Side-chain swaps in a minibinder against TusB

The target is TusB, a subunit of a sulfurtransferase complex from Alkalimarinus. Its site spans helices, strands and loops, with nonpolar side chains bordered by charged ones.

Target sequence: MTTLHILNRSPKQPQPASQCARFYSNNDSVLLIEDAVYYATSATYQRLLNPFQLRKNQPTPTVYALVEDLEARGLASLIHSDIKPISYDQFVDLTVTHDKTSSWY

The starting binder has 68 residues and meets the site with two helices: SEEEREALEAKFEEQMKKLEKRKQKLLDEAAKSGDYNSPEYRAEIEEDYSELYAIFERHFRAQLKALS

Backbone model:
């Protein structure tokens, strides 16, 4: 069973990302939407990774960010190279290809 | 403009249809499965999709506001 984990709170509210890391399993994905796209920048990405790295044998997460939300915030040119920017249509496709979705807010 | 609004509405309707189709497929598969044919699993599917619909609706509303 694979889960698409959705984060929508900015790095200023780090609890949702910490909760996400607790339940993230291999082959899951993280999608950053709305204010969570601030995690996607090269300057801030480590703050997303921190709760994942606190656990032994935790996988490095596969992370997507919604392009529409990045563009709305002027962040599109600042994205960390490990982040996969996706369109709104690709967001729907991710939902269809995962067995479950979980929103952390 | 009115044409931009109509294009956004058509796009939103298309996306909602895809999500509803996926939800219904999962519910149909659960109904045929001995392992997943439970009220608890079906309720989880309904809850997941309720949250997804809310997310897409928020984005749709934001896009409409940007046009006005």
């Amino acid at each position: 069973m694979t889960t698409l984990h959705i984060l929508n709170r900015s790095p200023k509210q780090p609890q949702p990302a910490s909760q996400c890391a607790r339940f993230y399993s291999n082959n899951d994905s993280v999608l950053l939407i709305e204010d969570a796209v601030y995690y996607a920048t090269s300057a801030t990405y480590q703050r997303l990774l921190n709760p994942f790295q606190l656990r032994k044998n935790q996988p490095t997460p596969t992370v997507y960010a919604l392009v529409e939300d990045l563009e709305a915030r002027g962040l599109a040119s600042l994205i960390h190279s490990d982040i996969k920017p996706i369109s709104y249509d690709q967001f729907v496709d991710l939902t269809v290809t995962h067995d479950k979705t979980s929103s952390w807010y | 403009s009115e044409e931009e609004r109509e294009a956004l509405e058509a796009k939103f309707e298309e996306q909602m249809k895809k999500l509803e189709k996926r939800k219904q497929k999962l519910l149909d598969e659960a109904a045929k499965s001995g392992d997943y044919n439970s009220p608890e699993y079906r309720a989880e599917i309904e809850e997941d999709y309720s949250e997804l619909y809310a997310i897409f609706e928020r984005h749709f509303r934001a896009q409409l506001k940007a046009l006005s």

All structures and binding effects here are computed, not measured. Each round alters the baseline, the best design so far.

Is a variant with Glu44 to His, Leu52 to Ala, Phe56 to Met and Arg58 to Met predicted to bind more strongly? No, it appears to bind far more weakly. These second-helix swaps remove salt bridges to target Lys100 and Glu34 and replace side chains lying against target Tyr88, Phe91, Val92, Thr95 and Thr101. The variant cannot be placed reliably, and no single swap can be blamed.

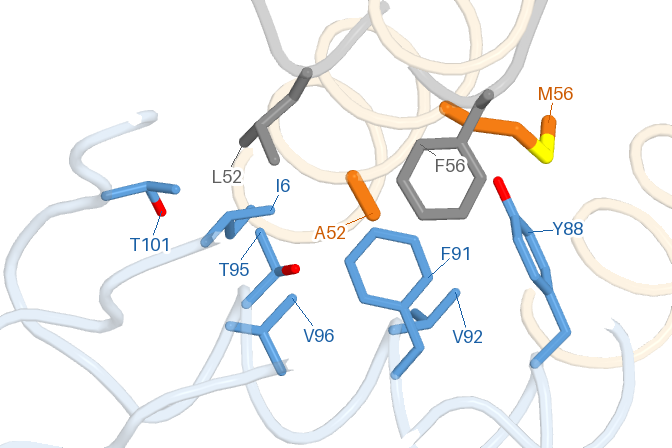
Phe56 to Met and Leu52 to Ala, with old side chains gray, new ones orange, and target residues including Phe91 and Thr95 blue. These views use one predicted model apiece and draw its polar contacts as dashes; the discussion ignores those that don't recur across predictions.

With Lys18 to Phe, Glu44 to Trp, Tyr49 to His and Leu52 to Met, would the complex be more or less stable? Much less stable, by prediction. In the baseline, Lys18 rests on target Val92, Glu44 pairs with target Lys100, and Leu52 and, faintly, Tyr49 meet target Thr95. No dependable arrangement emerges for the variant, so the cause stays open.

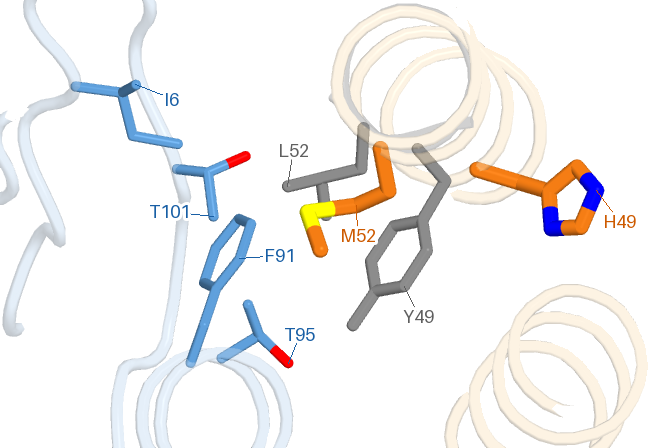
Leu52 to Met and Tyr49 to His near target Thr95 and Thr101.

True or false: Asp48 to Gln with Leu52 to Val would outperform the baseline? True, it is predicted to bind better. On the second helix, position 48 trades a salt bridge with target Lys100 for packing against it, while the smaller Val52 still reaches target Thr95 and Thr101. Binder Leu19 also gains contact with target Val92. A charge at 48 thus seems dispensable, and both swaps carry forward.

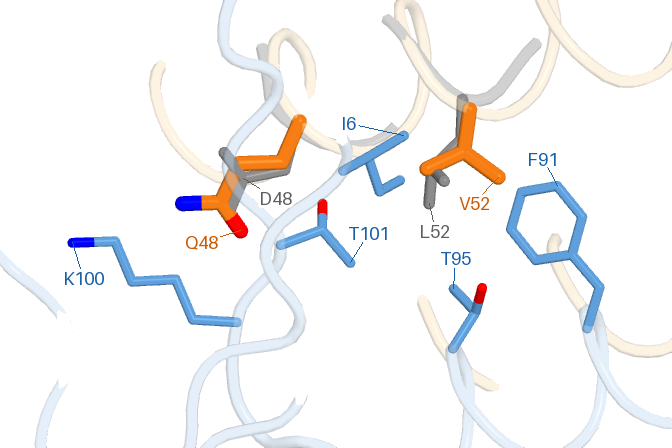
Leu52 to Val and Asp48 to Gln near target Thr95, Lys100 and Thr101.

What does Gln15 to Trp do to affinity? It raises predicted affinity greatly. This first-helix position keeps its hydrogen bond to target Asp89 and its contact with target Val92, and now lies against target Tyr88. The indole probably suits the spot by combining a broad ring with a hydrogen-bond donor. Trp15 joins the baseline.

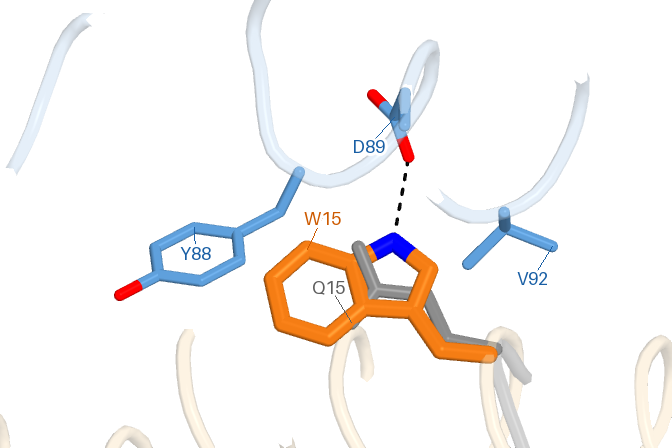
Gln15 to Trp beside target Tyr88, Asp89 and Val92.

Is Lys11 to Tyr with Trp15 to Thr better, worse or the same for binding? Far worse, in the model. Tyr11 replaces a salt bridge to target Asp89 with a hydrogen bond and packing. Thr15 loses target Tyr88 and Asp89 and only grazes target Val92, probably being too short to stand in for the ring.

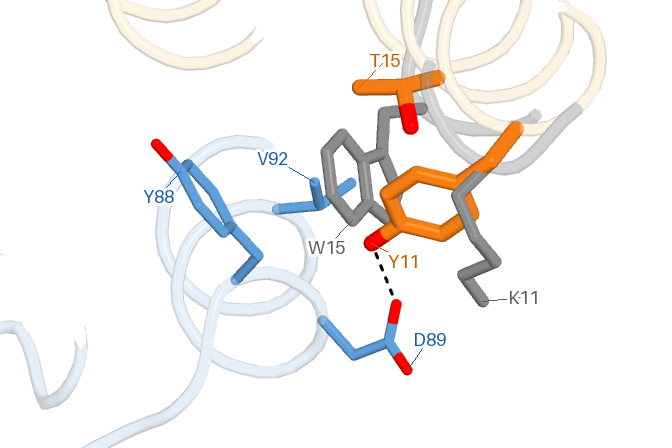
Trp15 to Thr and Lys11 to Tyr beside target Tyr88, Asp89 and Val92.

Is Trp15 to Ser with Leu26 to Asn predicted to strengthen binding? No, binding appears much weaker. Ser15 retains target Val92 but gives up target Tyr88 and Asp89. Position 26 merely brushes target Asp99 either way, making the missing indole the likelier cause.

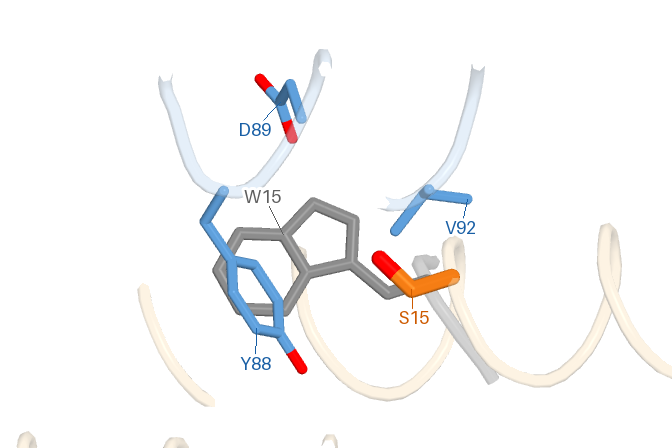
Trp15 to Ser beside target Tyr88, Asp89 and Val92.

Would Lys11 to Gln, Trp15 to Gln, Lys25 to Gln and Glu51 to Asp make the complex more or less stable? Far less stable, as computed. Gln11 loses the salt bridge to target Asp89, position 25 has no lasting contact, and Asp51 settles against target Ser103. Gln15 still hydrogen-bonds to target Asp89 but leaves target Tyr88, suggesting that this bond cannot replace ring packing.

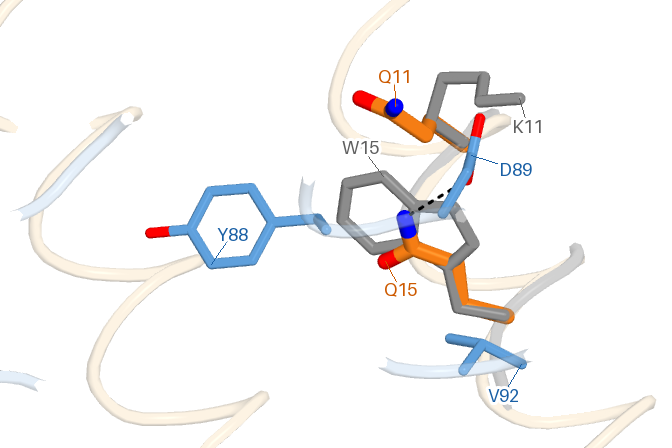
Trp15 to Gln and Lys11 to Gln beside target Tyr88, Asp89 and Val92.

True or false: Ala62 to Arg would beat the baseline? False, the two are predicted to roughly tie. Arginine reaches from the second helix to form a salt bridge with target Glu34, where alanine has no steady partner. The cost of stripping water from the charges may offset the gain. The baseline stands.

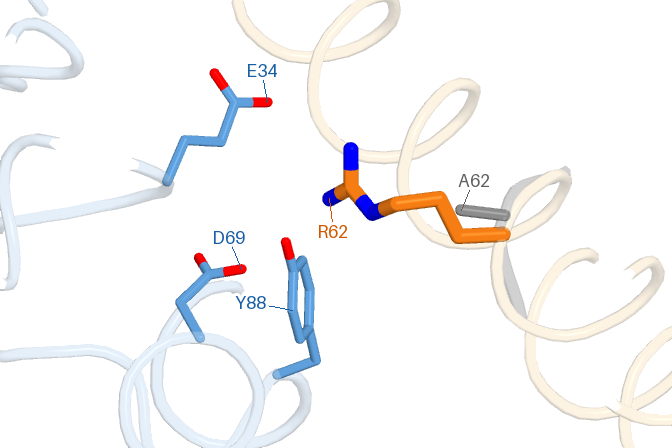
Ala62 to Arg near target Glu34 and Asp69.

What do Lys11 to Gln, Lys18 to Arg, Glu51 to Asp and Ala62 to Arg do to affinity? They raise it, by prediction. Gln11 gives up target Asp89, but Arg18 adds a salt bridge to target Asp93 while staying on target Val92. Asp51 meets target Ser103, and Arg62 pairs with target Glu34 and Asp69. Arginine's broad charged group plausibly suits these acids, though this round isolates no swap. All four carry forward.

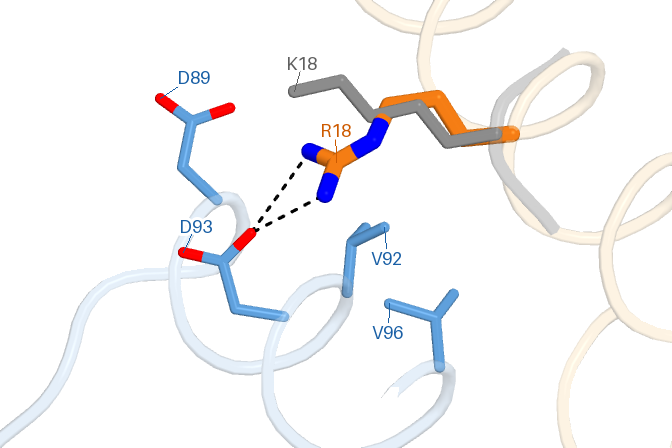
Lys18 to Arg near target Val92 and Asp93.

Is Leu26 to Gln with Gln48 to Asn better, worse or the same? Predicted binding is worse. Gln26 turns a faint contact with target Asp99 into a backbone hydrogen bond. Like the baseline's Gln48, Asn48 bonds to the backbone of target Thr101, but it no longer lies along target Lys100, so its shorter reach may be the cost.

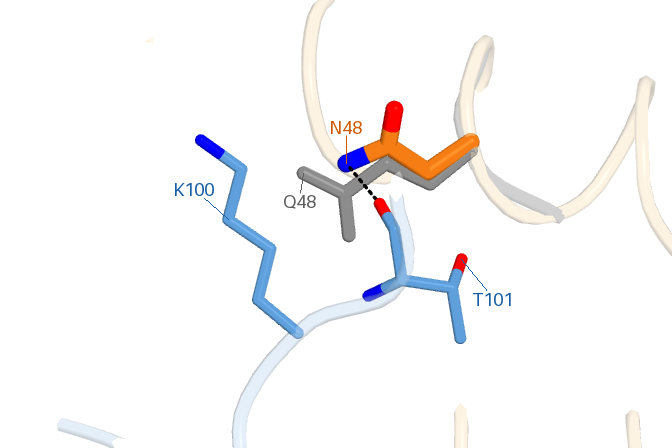
Gln48 to Asn beside target Lys100 and Thr101.

Is the Glu47 to Ile variant predicted to bind more strongly? No, it appears comparable. Neither side chain at this second-helix position touches the target consistently, which probably explains the indifference. Glu47 stays.

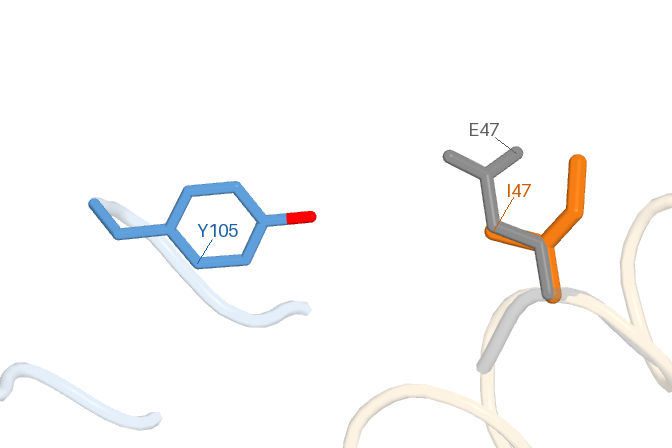
Glu47 to Ile, shown with target Tyr105.

If Gln48 to Ile went into the binder, would the complex be more or less stable? Much less stable, in the model. Isoleucine keeps the packing on target Lys100 and Thr101, but its side chain cannot hydrogen-bond to the latter's backbone. Binder Asp51 also loses target Ser103. This lone swap suggests that glutamine's polar tip matters.

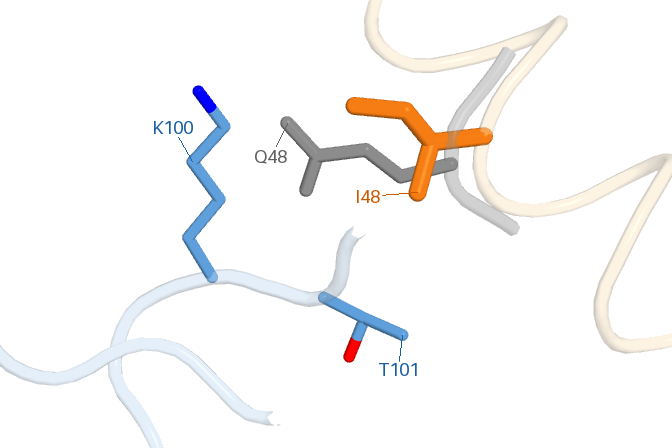
Gln48 to Ile beside target Lys100 and Thr101.

True or false: Tyr36 to Phe with Tyr49 to Lys would outperform the baseline? False, it is expected to fall far short. Loop position 36 loses only a glancing contact with target Met1, whereas position 49 loses its packing against target Thr95. The ring at 49 seems the greater loss, although the swaps are not separated.

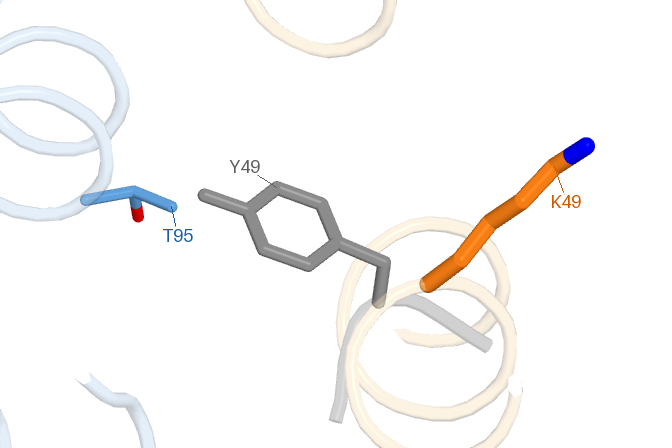
Tyr49 to Lys near target Thr95.

What do Glu47 to Leu, Tyr49 to His, Ile55 to Val and Phe56 to Val do to affinity? They sharply reduce predicted affinity. Position 47 remains without a partner, and His49 loses target Thr95. Val55 no longer reaches target Ile6, while Val56 keeps target Phe91 but loses target Tyr88 and Val92. The smaller side chains probably underfill this nonpolar patch.

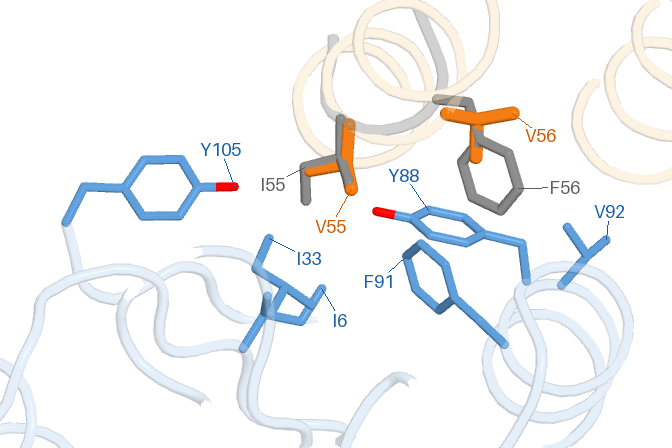
Ile55 to Val and Phe56 to Val near target Ile6, Ile33, Tyr88, Phe91 and Val92.

Is a variant with Gln11 to Val, Tyr36 to Glu, Phe56 to Tyr and Arg62 to Lys better, worse or the same? Its computed binding is far worse. Val11 gains target Tyr88, Glu36 loses a light touch on target Met1, and Lys62 keeps target Glu34 but not Asp69. Tyr56 leaves target Tyr88 and hydrogen-bonds to target Thr95. The binder shifts and its Trp15 loses target Asp89, possibly to accommodate the added hydroxyl, though any of the swaps may contribute.

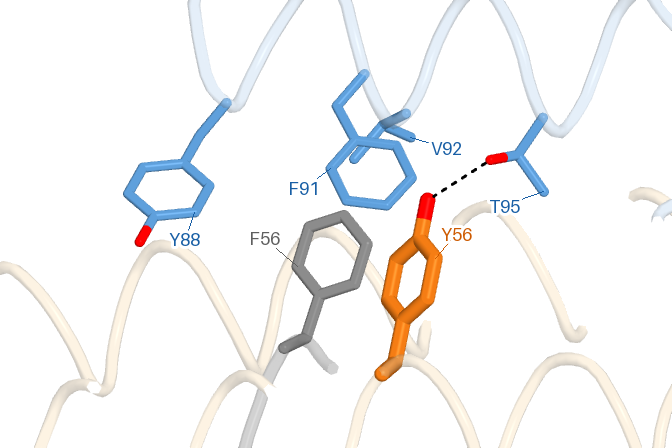
Phe56 to Tyr near target Tyr88, Phe91, Val92 and Thr95.

Are Arg22 to Met, Gln48 to Asn, Phe56 to Leu and Arg62 to Tyr predicted to strengthen binding? No, it appears far weaker. Met22 drops the backbone hydrogen bonds to target Val96 and His98, Asn48 leaves target Lys100, and Tyr62 forfeits the salt bridges to target Glu34 and Asp69. Leu56 keeps phenylalanine's partners, so the losses elsewhere may matter more in this round.

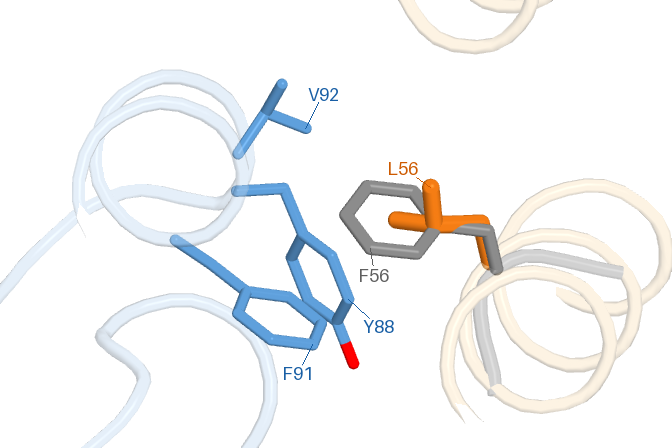
Phe56 to Leu near target Tyr88, Phe91 and Val92.

The best design comes from the ninth round and is predicted to bind far better than the start, with a confidently modelled interface. It carries Lys11 to Gln, Gln15 to Trp, Lys18 to Arg, Asp48 to Gln, Glu51 to Asp, Leu52 to Val and Ala62 to Arg.

Final sequence: SEEEREALEAQFEEWMKRLEKRKQKLLDEAAKSGDYNSPEYRAEIEEQYSDVYAIFERHFRRQLKALS

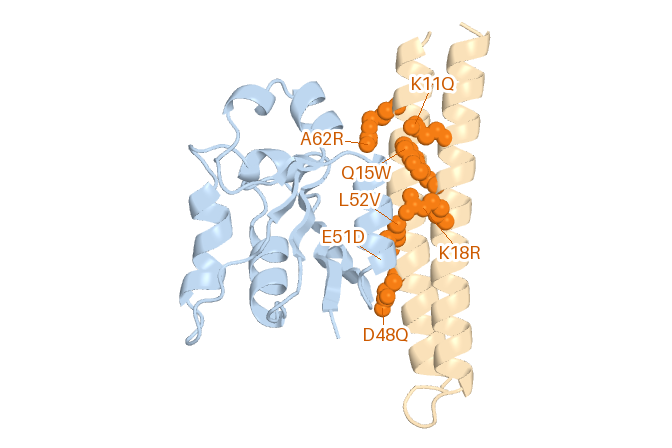
The final complex, with the target pale blue, the binder pale orange and side chains that differ from the start as orange spheres.

On the binder's first helix, the predictions most clearly favor tryptophan at 15, covering target Tyr88 and Val92 while bonding to target Asp89. On the second, they favor glutamine at 48, long enough to lie along target Lys100 and able to bond to the backbone of target Thr101.

Support for other positions comes from combined swaps. It points to full-sized nonpolar Ile55 and Phe56 around target Phe91, Tyr49 against target Thr95, Arg22 bonding to the target backbone, and Arg18 and Arg62 facing target acids. Val52 and Asp51 are accommodated, and position 47 tolerates isoleucine. The predictions argue against shrinking 15, 55 or 56, removing the ring at 49, shortening 48 or making it nonpolar, and counting on an added salt bridge alone.